# Mutations in a nanobody designed against ribosomal protein uL30

The starting design was a 125-residue nanobody (VHH) directed at large ribosomal subunit protein uL30 from Pseudomonadota. All structures and binding outcomes were computed, and none was measured. Numbering is sequential along each chain and follows no antibody scheme.

Target: MTAKEKNAAVKKIRVTLVKGTTQTLGKHRECVKGLGLRHRHHTVEVEDTPSIRGMINKVSYLVKVEGEA

Starting design: QVQLQESGGGLVQAGGSLRLSCAASGRTSSLNAMGWFRQAPGKEREFVATIGLVGGNTYYTDSVKGRFTISRDNAKNTVYLQMNSLKPDDTAVYYCAARSYITLNYDDESRYNYWGQGTQVTVSS

Backbone model:
């Protein structure tokens, strides 16, 4: 399979930073940074893996996953 | 919807330097990272370097650390690979790649959804 075909199989989800990080723990700020979130209301696409979900869960109070209540 | 165009390849003597460029066009605001892979004849394509377009973090394969530097020009949507102290083992077609999403597997070619056509780098002894 080509790299393009393999990429089409990769599952992705969209995540939005909904709260600022100025009053948060340093390790939670690092999770937000690791998810690629730069500022409040920034939406990024991330690969849906257990590792990424773990990062999202750690900062679940700061983010919203699109299409998930 | 993102097109990538490499330039800067060529023939260079061992110990020399080259600078590769990759210009992105189209819907570039969706890009999260850009990087470089290379493929030597008879070998699988391998990761070289990547730079995050949000945080600016850089990652390199071990064999190029200290010799290659990846950088970006935000104003031009262009990424550069400065290749110093080149060795014959660096001879390959170098491909620019980009992805529109975050992954921890930054060195896996399957996580890059946009690709350039490649530029040849040949290092003579």
């Amino acid at each position: 399979m080509t790299a393009k075909e393999k990429n089409a199989a990769v599952k992705k989800i969209r995540v939005t930073l909904v709260k600022g990080t100025t009053q948060t723990l340093g390790k939670h700020r690092e999770c937000v940074k690791g998810l690629g979130l730069r500022h409040r209301h920034h939406t990024v696409e991330v690969e849906d893996t257990p590792s990424i979900r773990g990062m999202i869960n750690k900062v679940s109070y700061l983010v919203k996953v699109e299409g998930e209540a | 919807q993102v097109q990538l165009q490499e330039s800067g390849g060529g023939l260079v003597q061992a110990g020399g330097s080259l600078r590769l460029s990759c210009a992105a066009s189209g819907r570039t605001s969706s890009l999260n990272a850009m990087g470089w892979f290379r493929q030597a004849p008879g070998k699988e394509r391998e990761f070289v370097a990547t730079i995050g377009l949000v945080g600016g973090n850089t990652y390199y394969t071990d064999s190029v650390k200290g010799r290659f530097t990846i950088s970006r020009d935000n104003a031009k949507n262009t990424v550069y690979l400065q290749m110093n102290s080149l060795k014959p083992d660096d001879t390959a077609v170098y491909y620019c790649a980009a992805r529109s999403y975050i992954t921890l597997n930054y060195d896996d070619e399957s996580r890059y959804n946009y690709w350039g056509q490649g530029t040849q780098v040949t290092v003579s002894s």

The nanobody sat on the target mainly through CDR3. Binder residues Y101, I102 and T103 lay along the target strand containing E45, V46 and E47, and L104 reached target I52 and M55. Binder E109, S110 and framework W115 met the target's N-terminal helix, while R111 formed a salt bridge with target E47. In CDR2, V54 rested against target R38.

## G55V + N57T

Predicted engagement of the target by the G55V + N57T variant persisted essentially unchanged. Neither CDR2 position had made a steady contact. V55 now reached target K33 and T57 remained free, but the added contact brought no net benefit, and the starting design was kept.

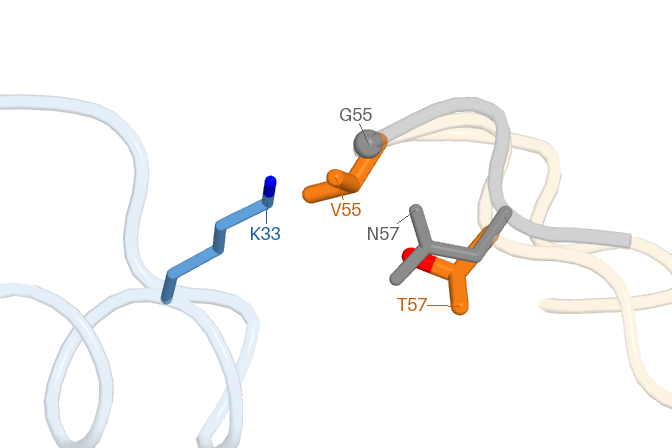
G55V + N57T with target K33; in close-ups, old side chains are gray, new ones orange and target residues blue. These views use one predicted model apiece and draw its polar contacts as dashes; the description keeps to bonds found in a majority of the models.

## L104V

Our model estimated that L104V diminished binding. The CDR3 leucine had packed against target I52 and M55, whereas the valine variant could not be placed with confidence. The shorter side chain may have been unable to reach this hydrophobic patch.

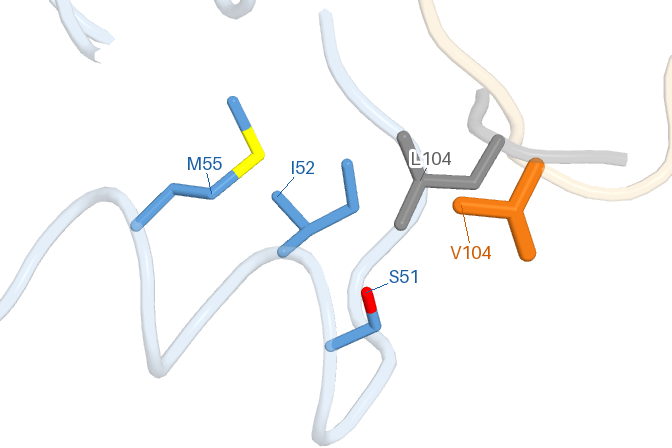
L104V with target S51, I52 and M55.

## R111K

In our computational screen, R111K was predicted to weaken binding. The arginine had lain against target V10 while pairing with E47, and no reliable pose emerged with lysine. Because the charge was conserved, the flat guanidinium group and its multiple hydrogen-bond donors probably mattered.

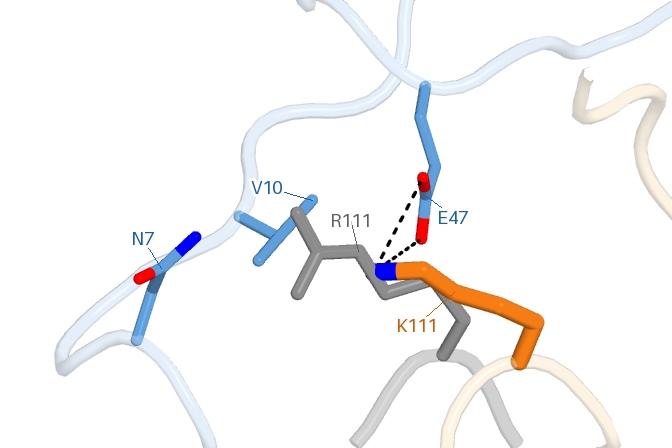
R111K with target N7, V10 and E47.

## Y101W

In the Y101W variant, predicted recognition of the target was intact. The tyrosine had hydrogen-bonded to target N7 and packed against V10, K12, E45 and E47. Tryptophan lost the bond and the E47 contact but lay against N7, V10, K12 and E45, suggesting that another aromatic ring could serve here. With no gain, it was not adopted.

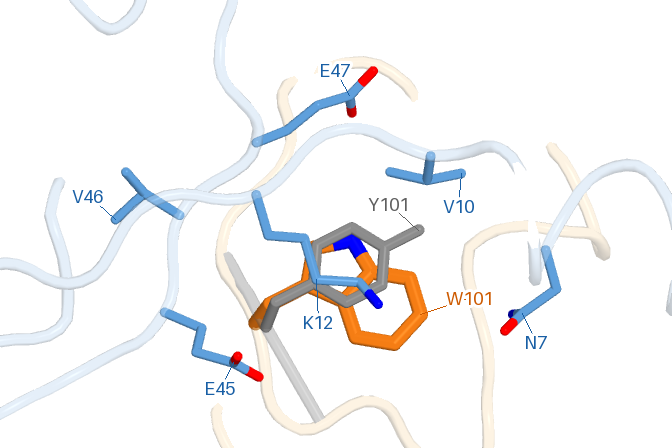
Y101W with target N7, V10, K12 and E45–E47.

## N32F + A33S

Modelled engagement by the N32F + A33S variant waned, and its pose was uncertain. Neither original CDR1 residue had touched the target steadily, so the contacts did not explain the decline.

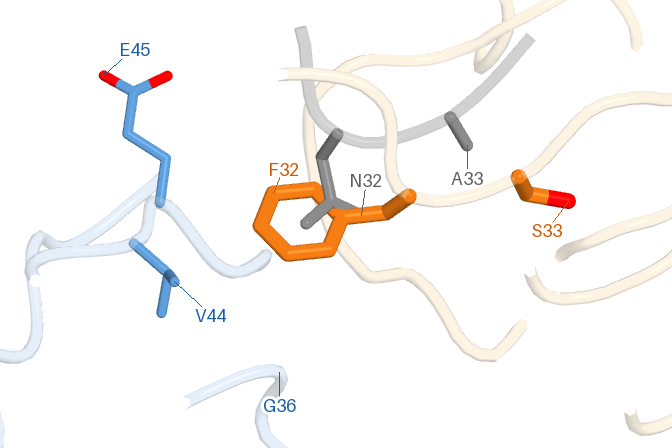
N32F + A33S with target G36, V44 and E45.

## Y101I

Our model estimated that Y101I reduced binding, and it found no dependable pose. Isoleucine is hydrophobic but lacks the broad, flat face shared by tyrosine and tryptophan. It probably could not span the surface from target V10 and K12 to E45.

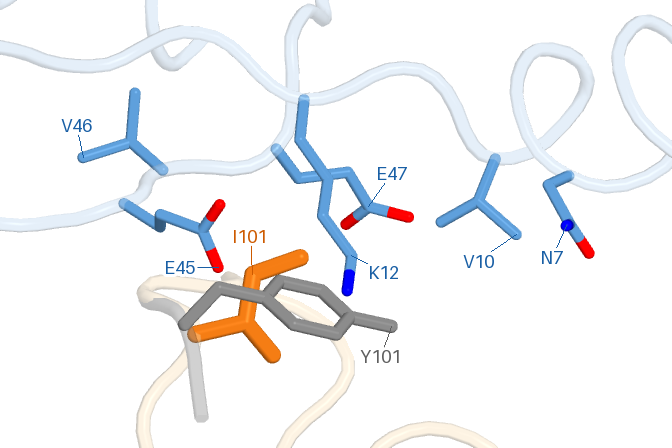
Y101I with target N7, V10, K12 and E45–E47.

## N113K

N113K was predicted to weaken binding. The CDR3 asparagine had only grazed target N7, yet the lysine variant had no well-defined placement. A positive charge may have been unwelcome near the target's lysine-rich N-terminal helix.

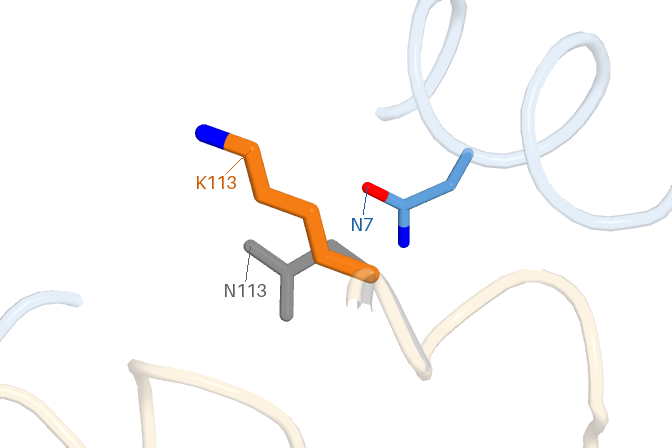
N113K, laid onto the earlier design's pose, with target N7.

## Y101Q

In the Y101Q variant, predicted recognition was poorer, and the complex was not modelled with confidence. Glutamine can form hydrogen bonds, as tyrosine had with target N7, but offers no ring for packing. The result again suggested a need for an aromatic side chain.

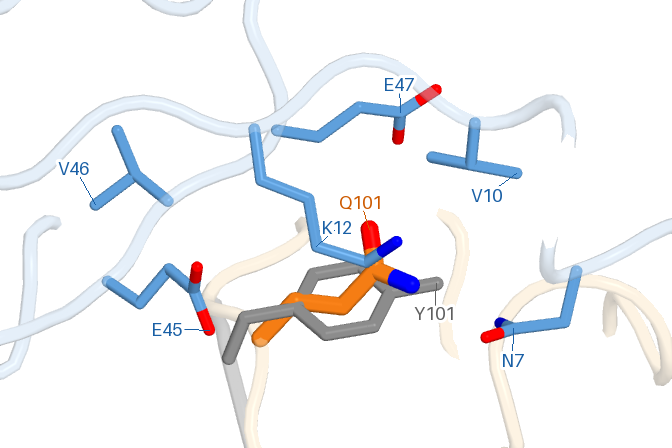
Y101Q, laid onto the earlier design's pose, with target N7, V10, K12 and E45–E47.

## I102Y + T103R

Computed engagement by the I102Y + T103R variant fell, leaving no trustworthy pose. Binder I102 had packed against target L35, G36 and V46 and formed backbone-to-backbone hydrogen bonds with E45 and E47. Binder T103 had also hydrogen-bonded to E47. Either larger replacement could have disturbed this close pairing.

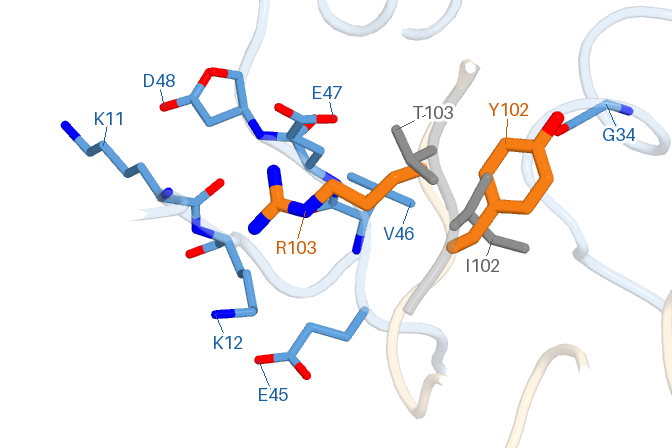
I102Y + T103R, laid onto the earlier design's pose, with target K11, K12, G34 and E45–D48.

## T103V

Our model estimated that T103V diminished binding, and the variant's position on the target was unresolved. Valine nearly matches threonine in shape but has a methyl in place of the hydroxyl. Losing the hydrogen bond to target E47 was therefore the likely cause.

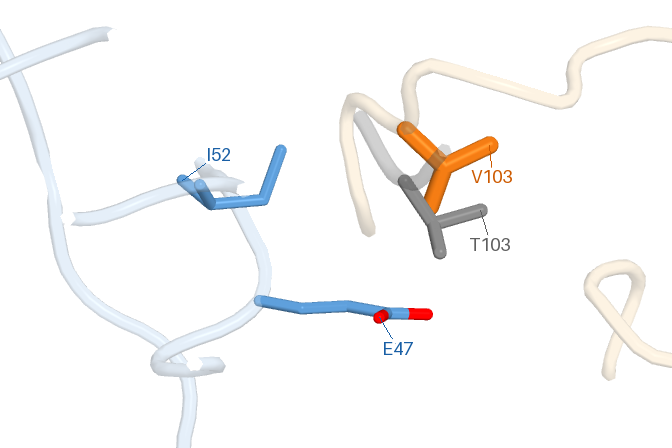
T103V with target E47 and I52.

## S100D + N105L

S100D + N105L was predicted to leave binding about the same. The original CDR3 residues had only brushed target E45 and E47, respectively. D100 placed a negative charge near the like-charged E45, and L105 made no steady contact. These peripheral changes appeared tolerable together but were not retained.

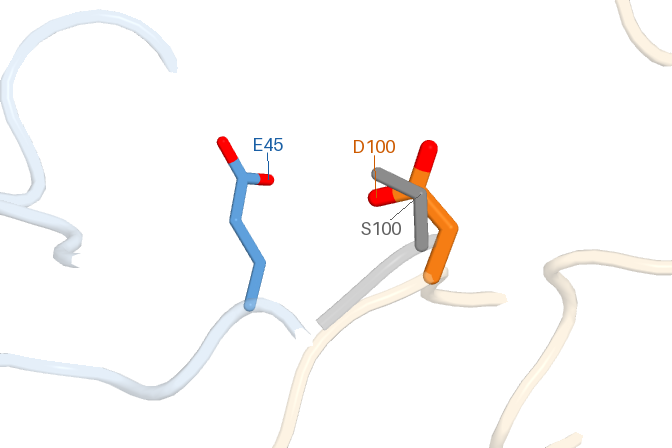
S100D with target E45.

## Y101K + I102F

In the Y101K + I102F variant, modelled recognition was poorer, with no convincing pose. The pair removed the ring lying against target V10 and K12 and added bulk where isoleucine had fitted against L35 and V46. Either change could have been responsible.

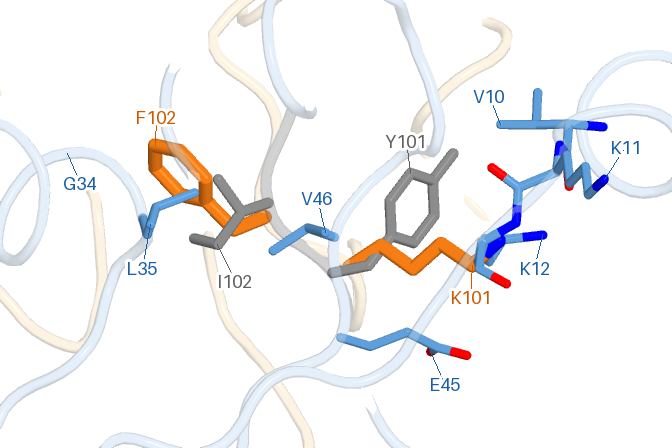
Y101K + I102F, laid onto the earlier design's pose, with target V10–K12, G34, L35, E45 and V46.

## S110Y + R111N

Predicted engagement by the S110Y + R111N variant waned, and it could not be positioned reliably. Binder S110 had packed against target K6, with a backbone hydrogen bond to N7. Tyrosine may have crowded that helix, while asparagine could not reproduce the salt bridge from R111 to target E47. The two effects were not separated.

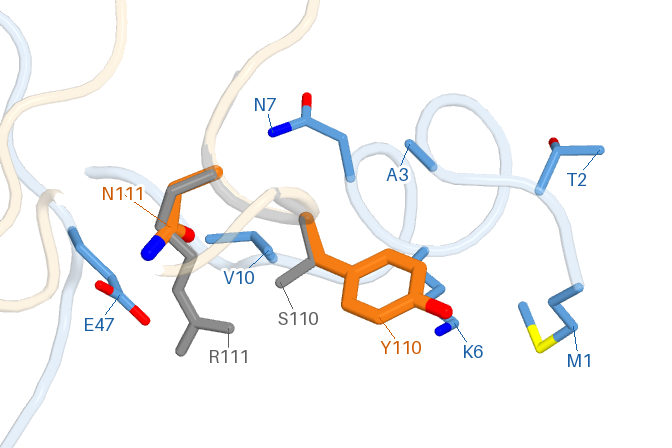
S110Y + R111N, laid onto the earlier design's pose, with target M1–A3, K6, N7, V10 and E47.

## R111K + Y112R

Our model estimated that R111K + Y112R lowered binding, and the pose was uncertain. Binder Y112 had made only marginal contact with target N7. R111K alone had already been unfavorable, and an adjacent arginine evidently did not make up for the one that had paired with target E47.

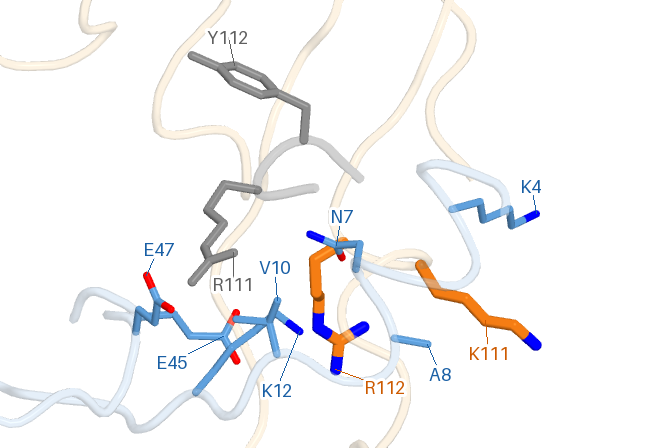
R111K + Y112R, laid onto the earlier design's pose, with target K4, N7, A8, V10, K12, E45 and E47.

## E109D + S110N

E109D + S110N was predicted to leave binding largely unchanged. The shorter D109 lost the contact with target A3, and N110 still packed against K6 but lacked the backbone hydrogen bond to N7. Those contacts appeared dispensable in this variant. The starting design remained the best design so far.

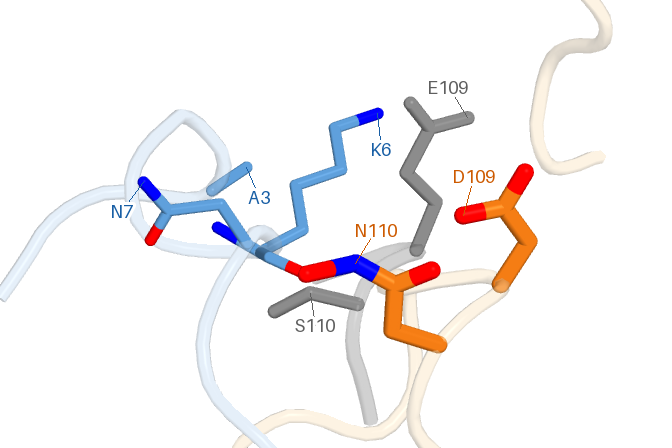
E109D + S110N with target A3, K6 and N7.

## N113D

In the N113D variant, predicted recognition was better. Aspartate turned a glancing contact with target N7 into a hydrogen bond. Binder Y112 also gained a backbone hydrogen bond to N7, while Y101 lost its bond to that residue. A carboxylate is a good acceptor for the asparagine amide, and its charge may have suited the basic helix that lysine had not. This variant became the best design so far.

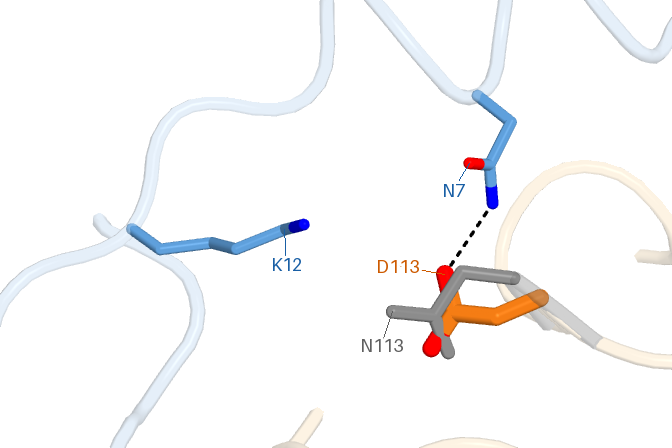
N113D with target N7 and K12.

## I102V + D113L

Computed engagement by the I102V + D113L variant intensified relative to the N113D design. V102 no longer touched target G36 but kept the packing against L35 and V46 and the backbone pairing with E45 and E47. L113 gave up the bond to target N7 and packed against K4, so an acid was not essential there.

Elsewhere, binder Y101 regained its hydrogen bond to target N7, a backbone bond to N7 shifted from binder Y112 to R111, V54 reached target H42, and E109 left target A3. Neither mutation could be credited alone, and both were carried forward.

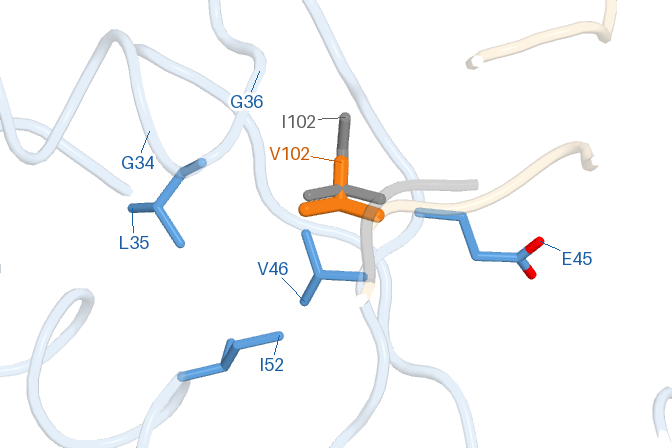
I102V with target G34–G36, E45, V46 and I52.

## L53V

Our model estimated that L53V boosted binding over the best design so far. The CDR2 leucine had made no steady contact, and valine only skimmed target R38, while binder V54 lost its contact with target H42. These small changes did not account for the gain, although the loop may have settled differently. The mutation was kept.

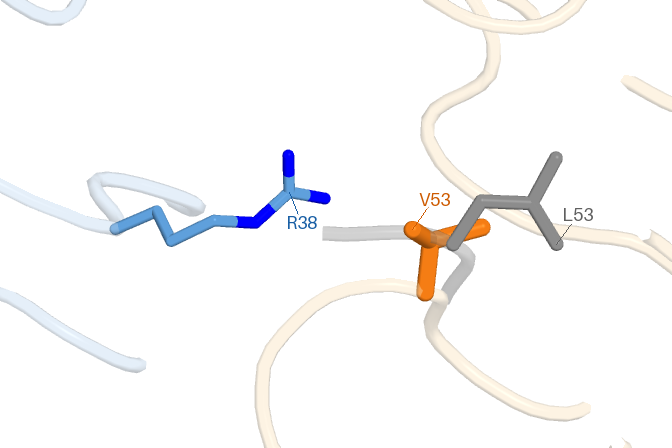
L53V with target R38.

## Y101F + L113D

Y101F + L113D was predicted to strengthen binding relative to the L53V design. F101 kept the packing against target V10, K12, E45 and E47 but no longer bonded to or touched N7. D113 exchanged leucine's contact with target K4 for a hydrogen bond to N7, and binder R111 lost its backbone bond to N7.

The tyrosine's bond had also disappeared when D113 first appeared, so its hydroxyl may have been redundant alongside aspartate. The individual contributions were not isolated, and both mutations were retained.

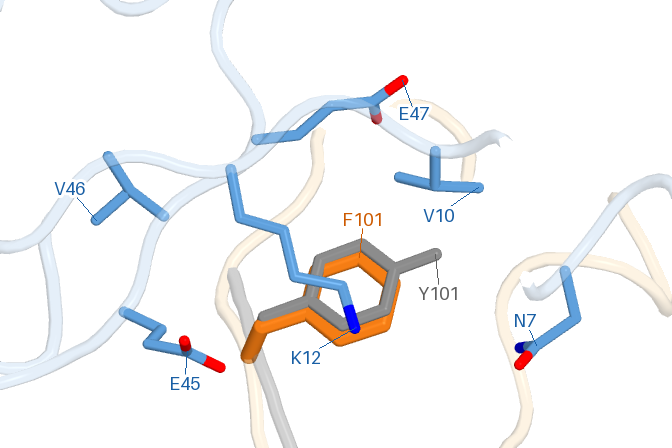
Y101F with target N7, V10, K12 and E45–E47.

## The final design

The best design overall differed from the start by L53V + Y101F + I102V + N113D. Its predicted binding was far better than that of the starting design, although the interface was modelled with only moderate confidence.

Final design: QVQLQESGGGLVQAGGSLRLSCAASGRTSSLNAMGWFRQAPGKEREFVATIGVVGGNTYYTDSVKGRFTISRDNAKNTVYLQMNSLKPDDTAVYYCAARSFVTLNYDDESRYDYWGQGTQVTVSS

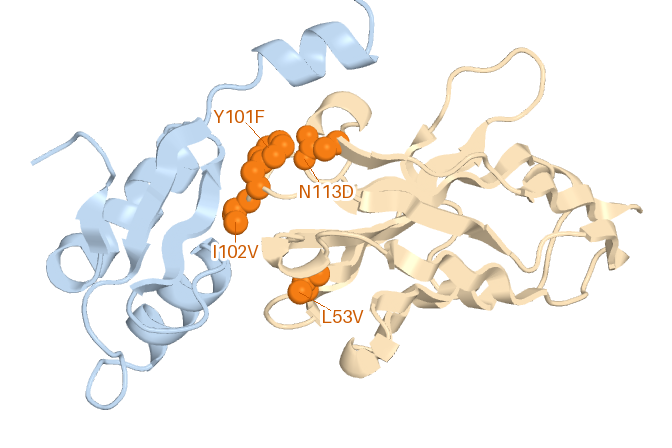
The final complex, with the target in pale blue, the binder in pale orange and side chains that differ from the start as orange spheres.

## What the predictions favor

The predictions favor a CDR3 that pairs its backbone with target E45 and E47. Binder position 101 suits an aromatic ring against target V10 and K12, and position 102 a branched aliphatic residue against L35 and V46. Threonine at 103 and arginine at 111 provide a hydrogen bond and a salt bridge to target E47, while leucine at 104 reaches I52.

At binder position 113, aspartate bonded to target N7 is favored, although leucine also appeared in an improved design. Valine is preferred to leucine at 53, beside the contact between binder V54 and target R38. Positions 55, 57, 100, 105, 109 and 110 tolerated some paired changes without gain.

The predictions argue against non-aromatic residues at 101, valine at 103 or 104, and lysine at 111 or 113. Aromatic residues at 32, 102 and 110 also warrant caution, although each was tested only alongside another mutation.